Fitting a nanobody to an actinomycete ester cyclase

The site on this ester cyclase from Actinomycetes posed a problem of mixed chemistry. Leucine, methionine and aromatic side chains lay close to histidines, a glutamine and a lysine, so a binder had to cover greasy surface without leaving buried polar groups unpaired. All structures and binding effects here were predicted by computation, and none was measured.

The target sequence: MSGPAEAVSTRNAEVVRRYLRVFETRNVAELVAEDVLVHGATSHVRGRHHPEQAVLTPGLSNCRVQVDDFFAAADRVSVACTLTYTHDRSGKDLTMSGLKSYRLHDGRVVEFWGETDLYGMLRQAGLLPEQIPSF

The starting nanobody: EVQLVESGGGLVQPGGSLRLSCTTSTSLFELLNMGWYRQAPGKQRELVASINGVGITNYADSMKGRFTISRDNARNTVFLEMNNLTTEDTAVYYCNAVLYLLDTILGVYWGQGTQVTVSS

The two are predicted to dock like this:
Amino acid sequence: MSGPAEAVSTRNAEVVRRYLRVFETRNVAELVAEDVLVHGATSHVRGRHHPEQAVLTPGLSNCRVQVDDFFAAADRVSVACTLTYTHDRSGKDLTMSGLKSYRLHDGRVVEFWGETDLYGMLRQAGLLPEQIPSF
Amino acid sequence: EVQLVESGGGLVQPGGSLRLSCTTSTSLFELLNMGWYRQAPGKQRELVASINGVGITNYADSMKGRFTISRDNARNTVFLEMNNLTTEDTAVYYCNAVLYLLDTILGVYWGQGTQVTVSS
Repeated sequence: MSGPAEAVSTRNAEVVRRYLRVFETRNVAELVAEDVLVHGATSHVRGRHHPEQAVLTPGLSNCRVQVDDFFAAADRVSVACTLTYTHDRSGKDLTMSGLKSYRLHDGRVVEFWGETDLYGMLRQAGLLPEQIPSF
Repeated sequence: EVQLVESGGGLVQPGGSLRLSCTTSTSLFELLNMGWYRQAPGKQRELVASINGVGITNYADSMKGRFTISRDNARNTVFLEMNNLTTEDTAVYYCNAVLYLLDTILGVYWGQGTQVTVSS
């Protein structure tokens, strides 16, 4: 299918594919709106400085995003991914699954959501007990 | 729960200086992006400065050169040094903490605010 809507979604997909390399390139300002809205599970923040500062996490290195599934339509892009990185203190190579959703306007990310498997990462790093306390 | 306690606000003459402090007791301090925001009467809250766990800073354009953000990870404290203050800097200043892991937000926390008043 070819047309204006497909061209927009193709350009949006290209922006997000570039942004998924951000842990390598640190290139946020070209791809993300200054007033971006970034969502967490129960809260949100506004401003491009948030993703600009988040690409450097103390104690983790060699962070990369592997795309497992990718869908773009209209102004939205959805990504299933695997993040890979090194836990510097232990030397362990760690992985963490993630789901990310992006909304774009004029070729820039204006809003995004991200969920990642934090519990699995902390367990792999030896920072959690092996058993979850019962409720 | 991350609790933030601000201090250091007050009344100062134009051209003067103040140092704000924000302390937290969380063991997760190194994962926190710390920041200072301000809100003048009738205006929206705006970023002043932020600093991540490895010390990378960000400043709003109008603050650059006059304000300095820093952090002491051993004391779980972030500072804002404000120099050459003008009446336009009068606002409530809020400490902010965002708990990040790799671009994922795990929590957002705010202090109650500390008043800074610049007047002759």

Numbering runs sequentially along each chain and follows no antibody scheme. In the starting model, CDR3 reached into the target's hydrophobic pocket, while CDR2 and nearby framework residues met the helix carrying its His49, His50 and Gln53. Every substitution was in the nanobody, and each variant was built on and compared with the template, the best design up to that point.

The first variant, N52D, changed a CDR2 asparagine that lay against the target's Gln53 and hydrogen-bonded to its backbone. It ranked far worse, and no reliable complex could be modelled. Aspartate keeps the shape but trades a hydrogen-bond donor for a negative charge, probably a poor match for that backbone.

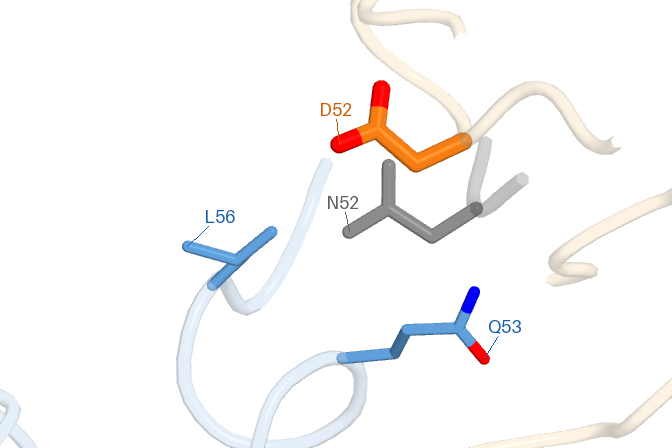
N52D near the target's Gln53 and Leu56, with the old side chain gray, the new one orange and target residues blue. The close-ups each come from a single predicted structure, whose polar contacts are dashed; the text goes by what most predictions agree on, which may be fewer bonds.

E30S shortened a CDR1 glutamate that only grazed the target's Pro58. Computed binding went up, and this became the template. Serine was just as peripheral, and the binder's Leu101 lost contact with the target's Leu118, so the contacts did not explain the gain.

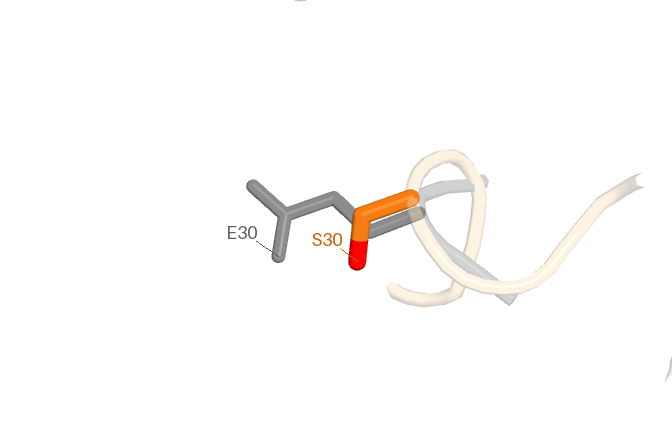
E30S, with no target residue close enough to be drawn.

S50F/L101Q replaced a CDR2 serine hydrogen-bonded to the target's Gln53 and a CDR3 leucine resting on its Met96 and Met121. The pair ranked far lower. Phe50 lay against the target's His49, His50 and Gln53 but kept only the backbone hydrogen bond, while Gln101 sat by its Leu118 and Met121. Either the lost side-chain bond or an amide in greasy surroundings could have been costly.

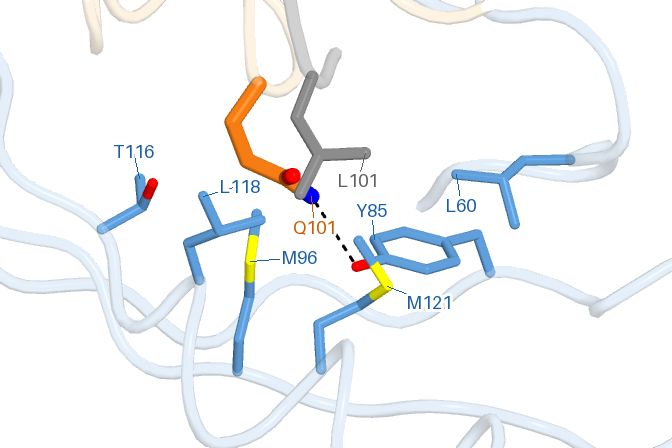
L101Q with the target's Met96, Leu118, Met121 and neighboring residues.

Y100W/D103E enlarged two CDR3 residues. Tyr100 had touched the target's His50 and Ala54, and Asp103 had met its Phe23 and formed a salt bridge with its Lys100. The variant ranked higher and was carried forward. Trp100 extended its reach to the target's Val38, Pro51 and Phe112, Glu103 kept the salt bridge while reaching Thr116, and the binder's Leu102 gained a backbone hydrogen bond to that threonine. Fuller packing with the charge pair intact was the likely benefit, though neither substitution could be credited alone.

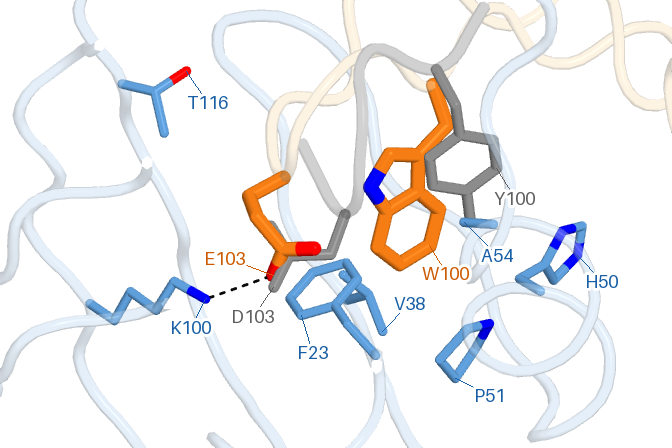
Y100W and D103E among target residues including Phe23, Val38, His50, Pro51 and Lys100.

N52E/G107A revisited the asparagine bonded to the target's Gln53 and added a methyl group to a CDR3 glycine that brushed its Ser43. Computed binding went down sharply. Glu52 still touched Gln53 but made no hydrogen bonds to it, and the binder's Ile56 lost its own backbone bond there; Ala107 remained marginal. Together with N52D, this suggested that an acid suited position 52 poorly, although the alanine may have contributed.

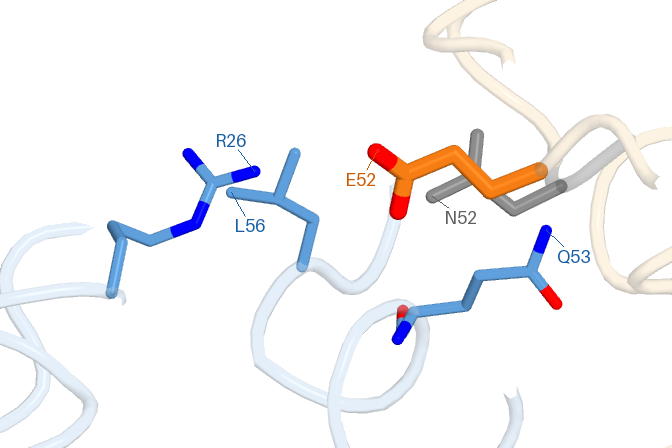
N52E beside the target's Arg26, Gln53 and Leu56.

In N33M/T104Y, the CDR1 asparagine had made only glancing contact with the target's Gln53 and Ala54, whereas the CDR3 threonine had hydrogen-bonded to both the side chain and backbone of its Thr116. This variant ranked worse. Met33 settled against the target's His50, Gln53 and Ala54, and Tyr104 against its Gly114 and Glu115, but the bonds to Thr116 from binder positions 104 and 102 disappeared. The added packing apparently did not repay that loss.

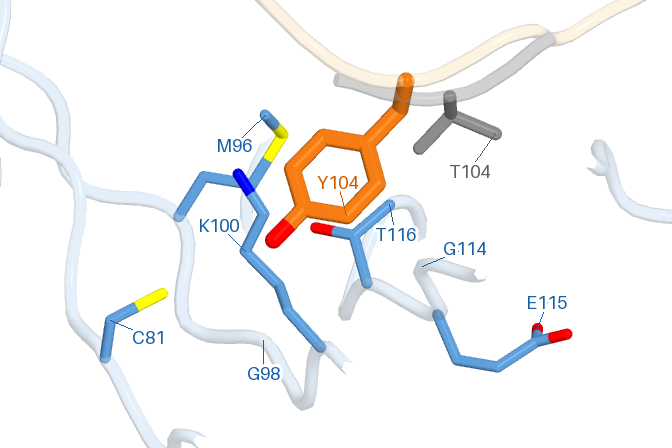
T104Y with target residues including Gly114, Glu115 and Thr116.

V54I/V108P altered a CDR2 valine touching the target's Leu56 and Pro58 and a CDR3 valine touching its Ser43 and Val45. It ranked much lower and gave no trustworthy binding arrangement. Proline removes a backbone NH and restricts the chain, so it may have distorted CDR3, but crowding by the isoleucine could not be excluded.

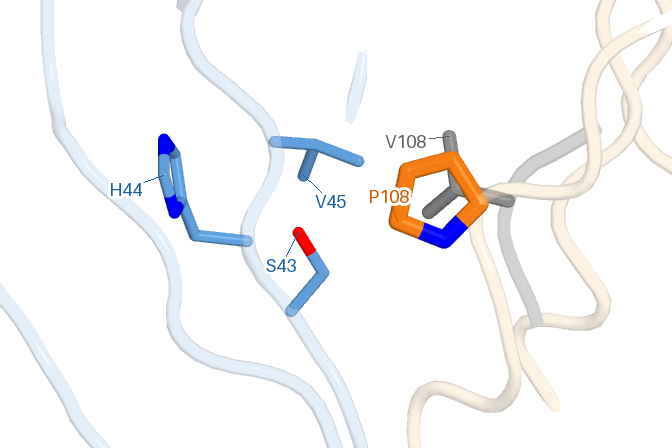
V108P beside the target's Ser43, His44 and Val45.

T57Q/W100N changed a CDR2 threonine at the fringe of the target's Gln53, along with the tryptophan lodged among its Val38, His50, Pro51, Ala54 and Phe112. Computed binding went down. Neither new residue held a steady target contact, and the binder's framework Tyr37 lost its hydrogen bond to the target's His50. Asparagine was probably too small and polar for the space the indole had filled.

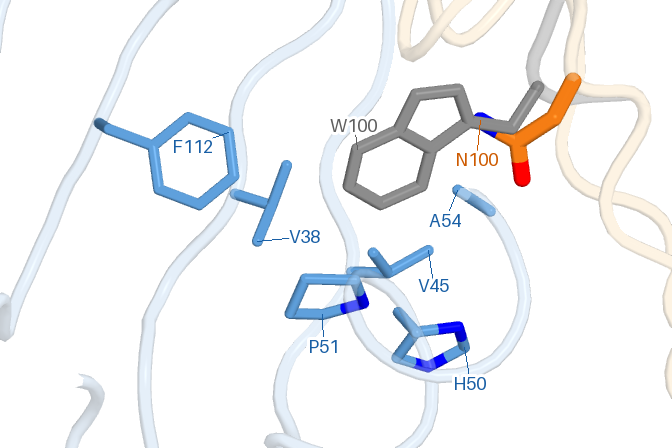
W100N with the target's Val38, Val45, His50, Pro51, Ala54 and Phe112.

N58Y/T104V replaced a CDR2 asparagine lying against the target's His49 and the threonine bonded to its Thr116. The result ranked lower. Tyr58 kept the His49 contact, and Val104 touched the target's Glu115, Thr116 and Leu118 without hydrogen bonding. Valine is nearly the shape of threonine, so the missing hydroxyl was a plausible cause, and one that also fitted the tyrosine variant at 104.

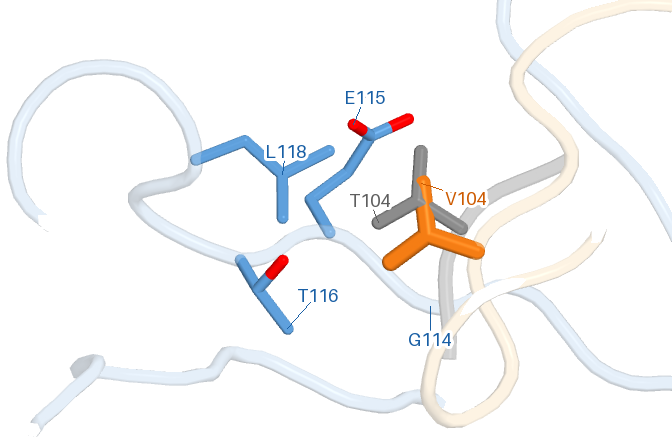
T104V beside the target's Gly114, Glu115, Thr116 and Leu118.

S50H/L102F introduced two rings. Ser50 had hydrogen-bonded to the target's Gln53, and Leu102 had sat in the pocket lined by its Leu60, Tyr85, Met96, Leu118 and Met121. The variant ranked better and became the template. The binder's His50 added packing against the target's His49 and Gln53 and, unlike the earlier phenylalanine, retained a side-chain hydrogen bond to Gln53. The binder's Asn58 also gained a bond to that glutamine, and Phe102 kept the pocket contacts while reaching the target's Leu94. Both changes seemed to add bulk of suitable chemistry, but their contributions were not separated.

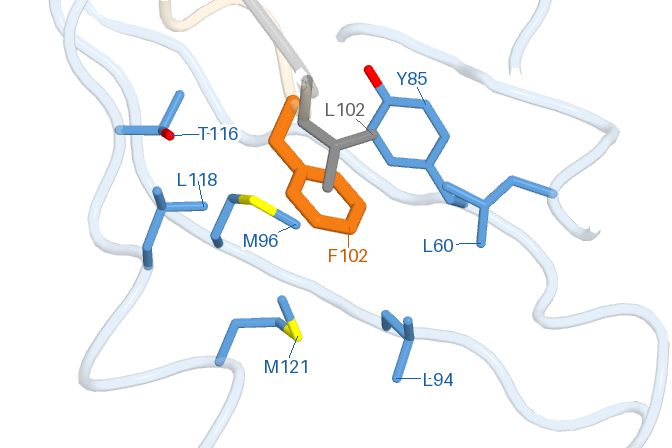
L102F among target residues including Leu60, Tyr85, Leu94, Met96, Leu118 and Met121.

V98I/I105Y enlarged the CDR3 residues that met the target's Val45 and its Val38 and Gly40, respectively. It ranked far worse, with no dependable model of the complex. There may have been too little room against these target residues for one or both larger side chains.

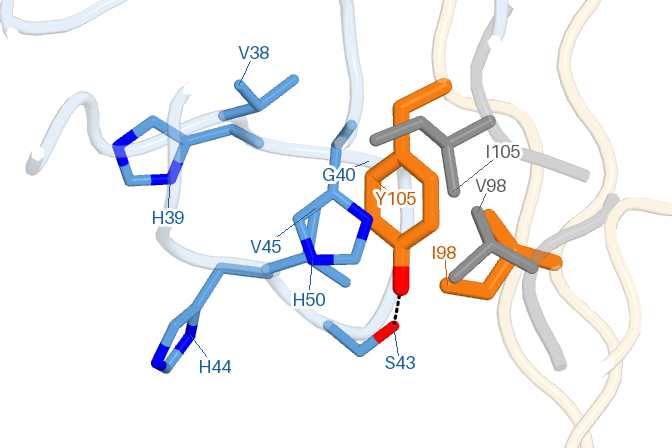
I105Y and V98I near target residues including Val38, Gly40, Val45 and His50.

L101F changed a leucine that, in this template, only skimmed the target's Thr57. Computed binding went down. Phe101 reached the target's Leu118 and Met121, but the binder's Trp100 lost contact with Pro51 and Phe112, and its His50 lost packing against Gln53. The new ring seemed to gain its contacts by unseating better-placed residues.

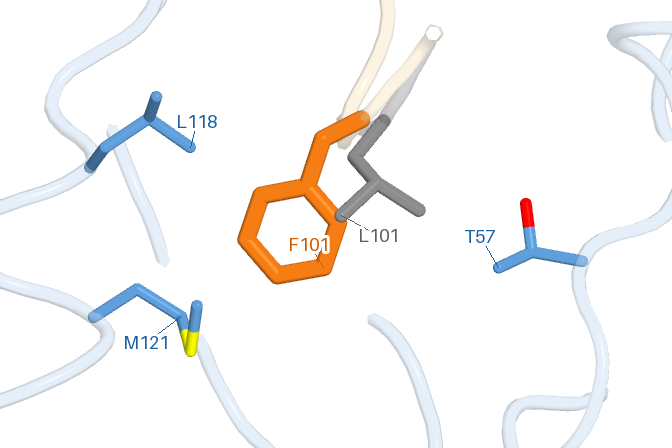
L101F with the target's Thr57, Leu118 and Met121.

N58Y/V108Q replaced the asparagine, which now touched the target's His49 and hydrogen-bonded to its Glu52 and Gln53, and the valine next to its Ser43 and Val45. The ranking was essentially unchanged, and the template was kept. Tyr58 retained only the His49 contact, while Gln108 traded packing for a hydrogen bond to the backbone of the target's His44. Gains and losses may have cancelled, or both positions may simply have tolerated these residues.

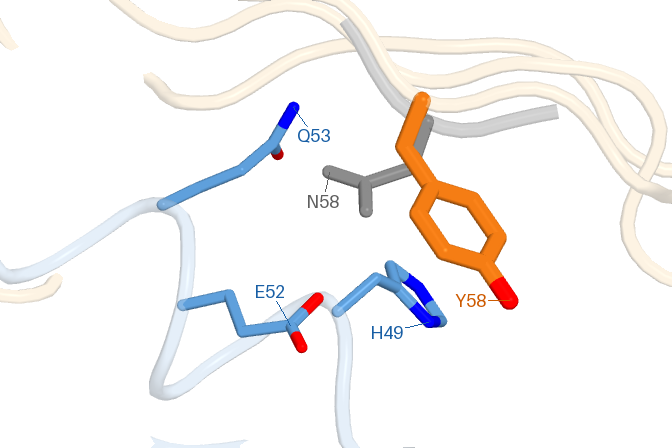
N58Y beside the target's His49, Glu52 and Gln53.

V98F put an aromatic ring in place of the valine resting on the target's Val45. It ranked lower. Phe98 lay against the target's His50 instead, the binder's Tyr37 lost its hydrogen bond to that histidine, and its Thr104 lost the bond to the backbone of the target's Thr116. As with the isoleucine variant, crowding was a reasonable explanation.

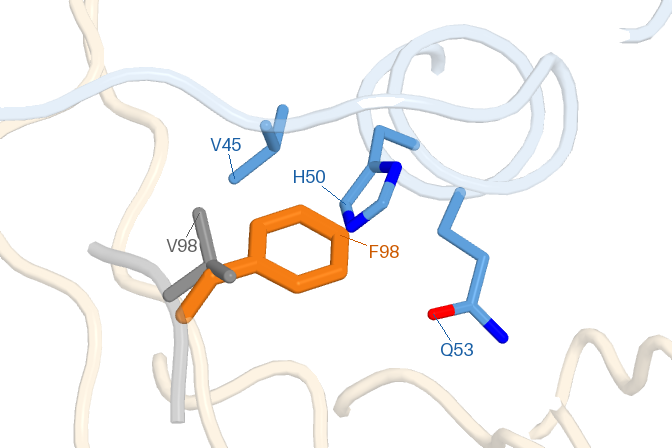
V98F with the target's Val45, His50 and Gln53.

N52H/V108Y placed rings where asparagine had bonded to the backbone of the target's Gln53 and valine had met its Ser43 and Val45. The variant ranked far lower, and no convincing complex emerged. Either ring could have been responsible, though the outcome matched the other replacements of Asn52.

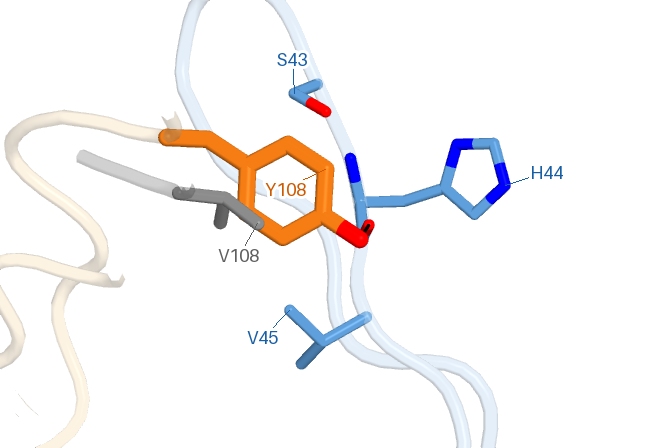
V108Y beside the target's Ser43, His44 and Val45.

The best design overall was therefore the S50H/L102F variant, carrying E30S, S50H, Y100W, L102F and D103E. It ranked far better than the starting nanobody, and its interface was predicted with confidence.

Its sequence: EVQLVESGGGLVQPGGSLRLSCTTSTSLFSLLNMGWYRQAPGKQRELVAHINGVGITNYADSMKGRFTISRDNARNTVFLEMNNLTTEDTAVYYCNAVLWLFETILGVYWGQGTQVTVSS

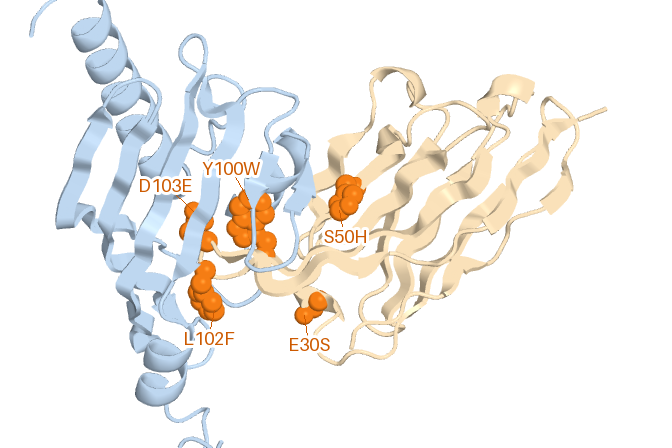
The whole final complex, with the target pale blue, the binder pale orange and side chains that differ from the start as orange spheres.

For this target, the predictions favored a CDR3 that combined large hydrophobic residues with well-placed polar ones: tryptophan at 100 between the target's Val38, His50 and Phe112, phenylalanine at 102 in the leucine- and methionine-rich pocket, glutamate at 103 paired with the target's Lys100, and threonine at 104 bonded to its Thr116. Along the target's helix, they favored hydrogen-bonding side chains, with the binder's Tyr37 meeting His49 and His50, and histidine at 50 and asparagine at 52 engaging Gln53. Serine was preferred to glutamate at 30, for reasons that remained unclear.

The predictions argued against replacing the binder's Asn52, particularly with an acid, against enlarging Val98, and against phenylalanine at 101. More tentatively, because these changes came in pairs, they disfavored shrinking Trp100, losing the hydroxyl of Thr104, glutamine at 101, tyrosine at 105, and proline or tyrosine at 108. Extra bulk appeared useful only where it left the surrounding packing and hydrogen bonds largely in place.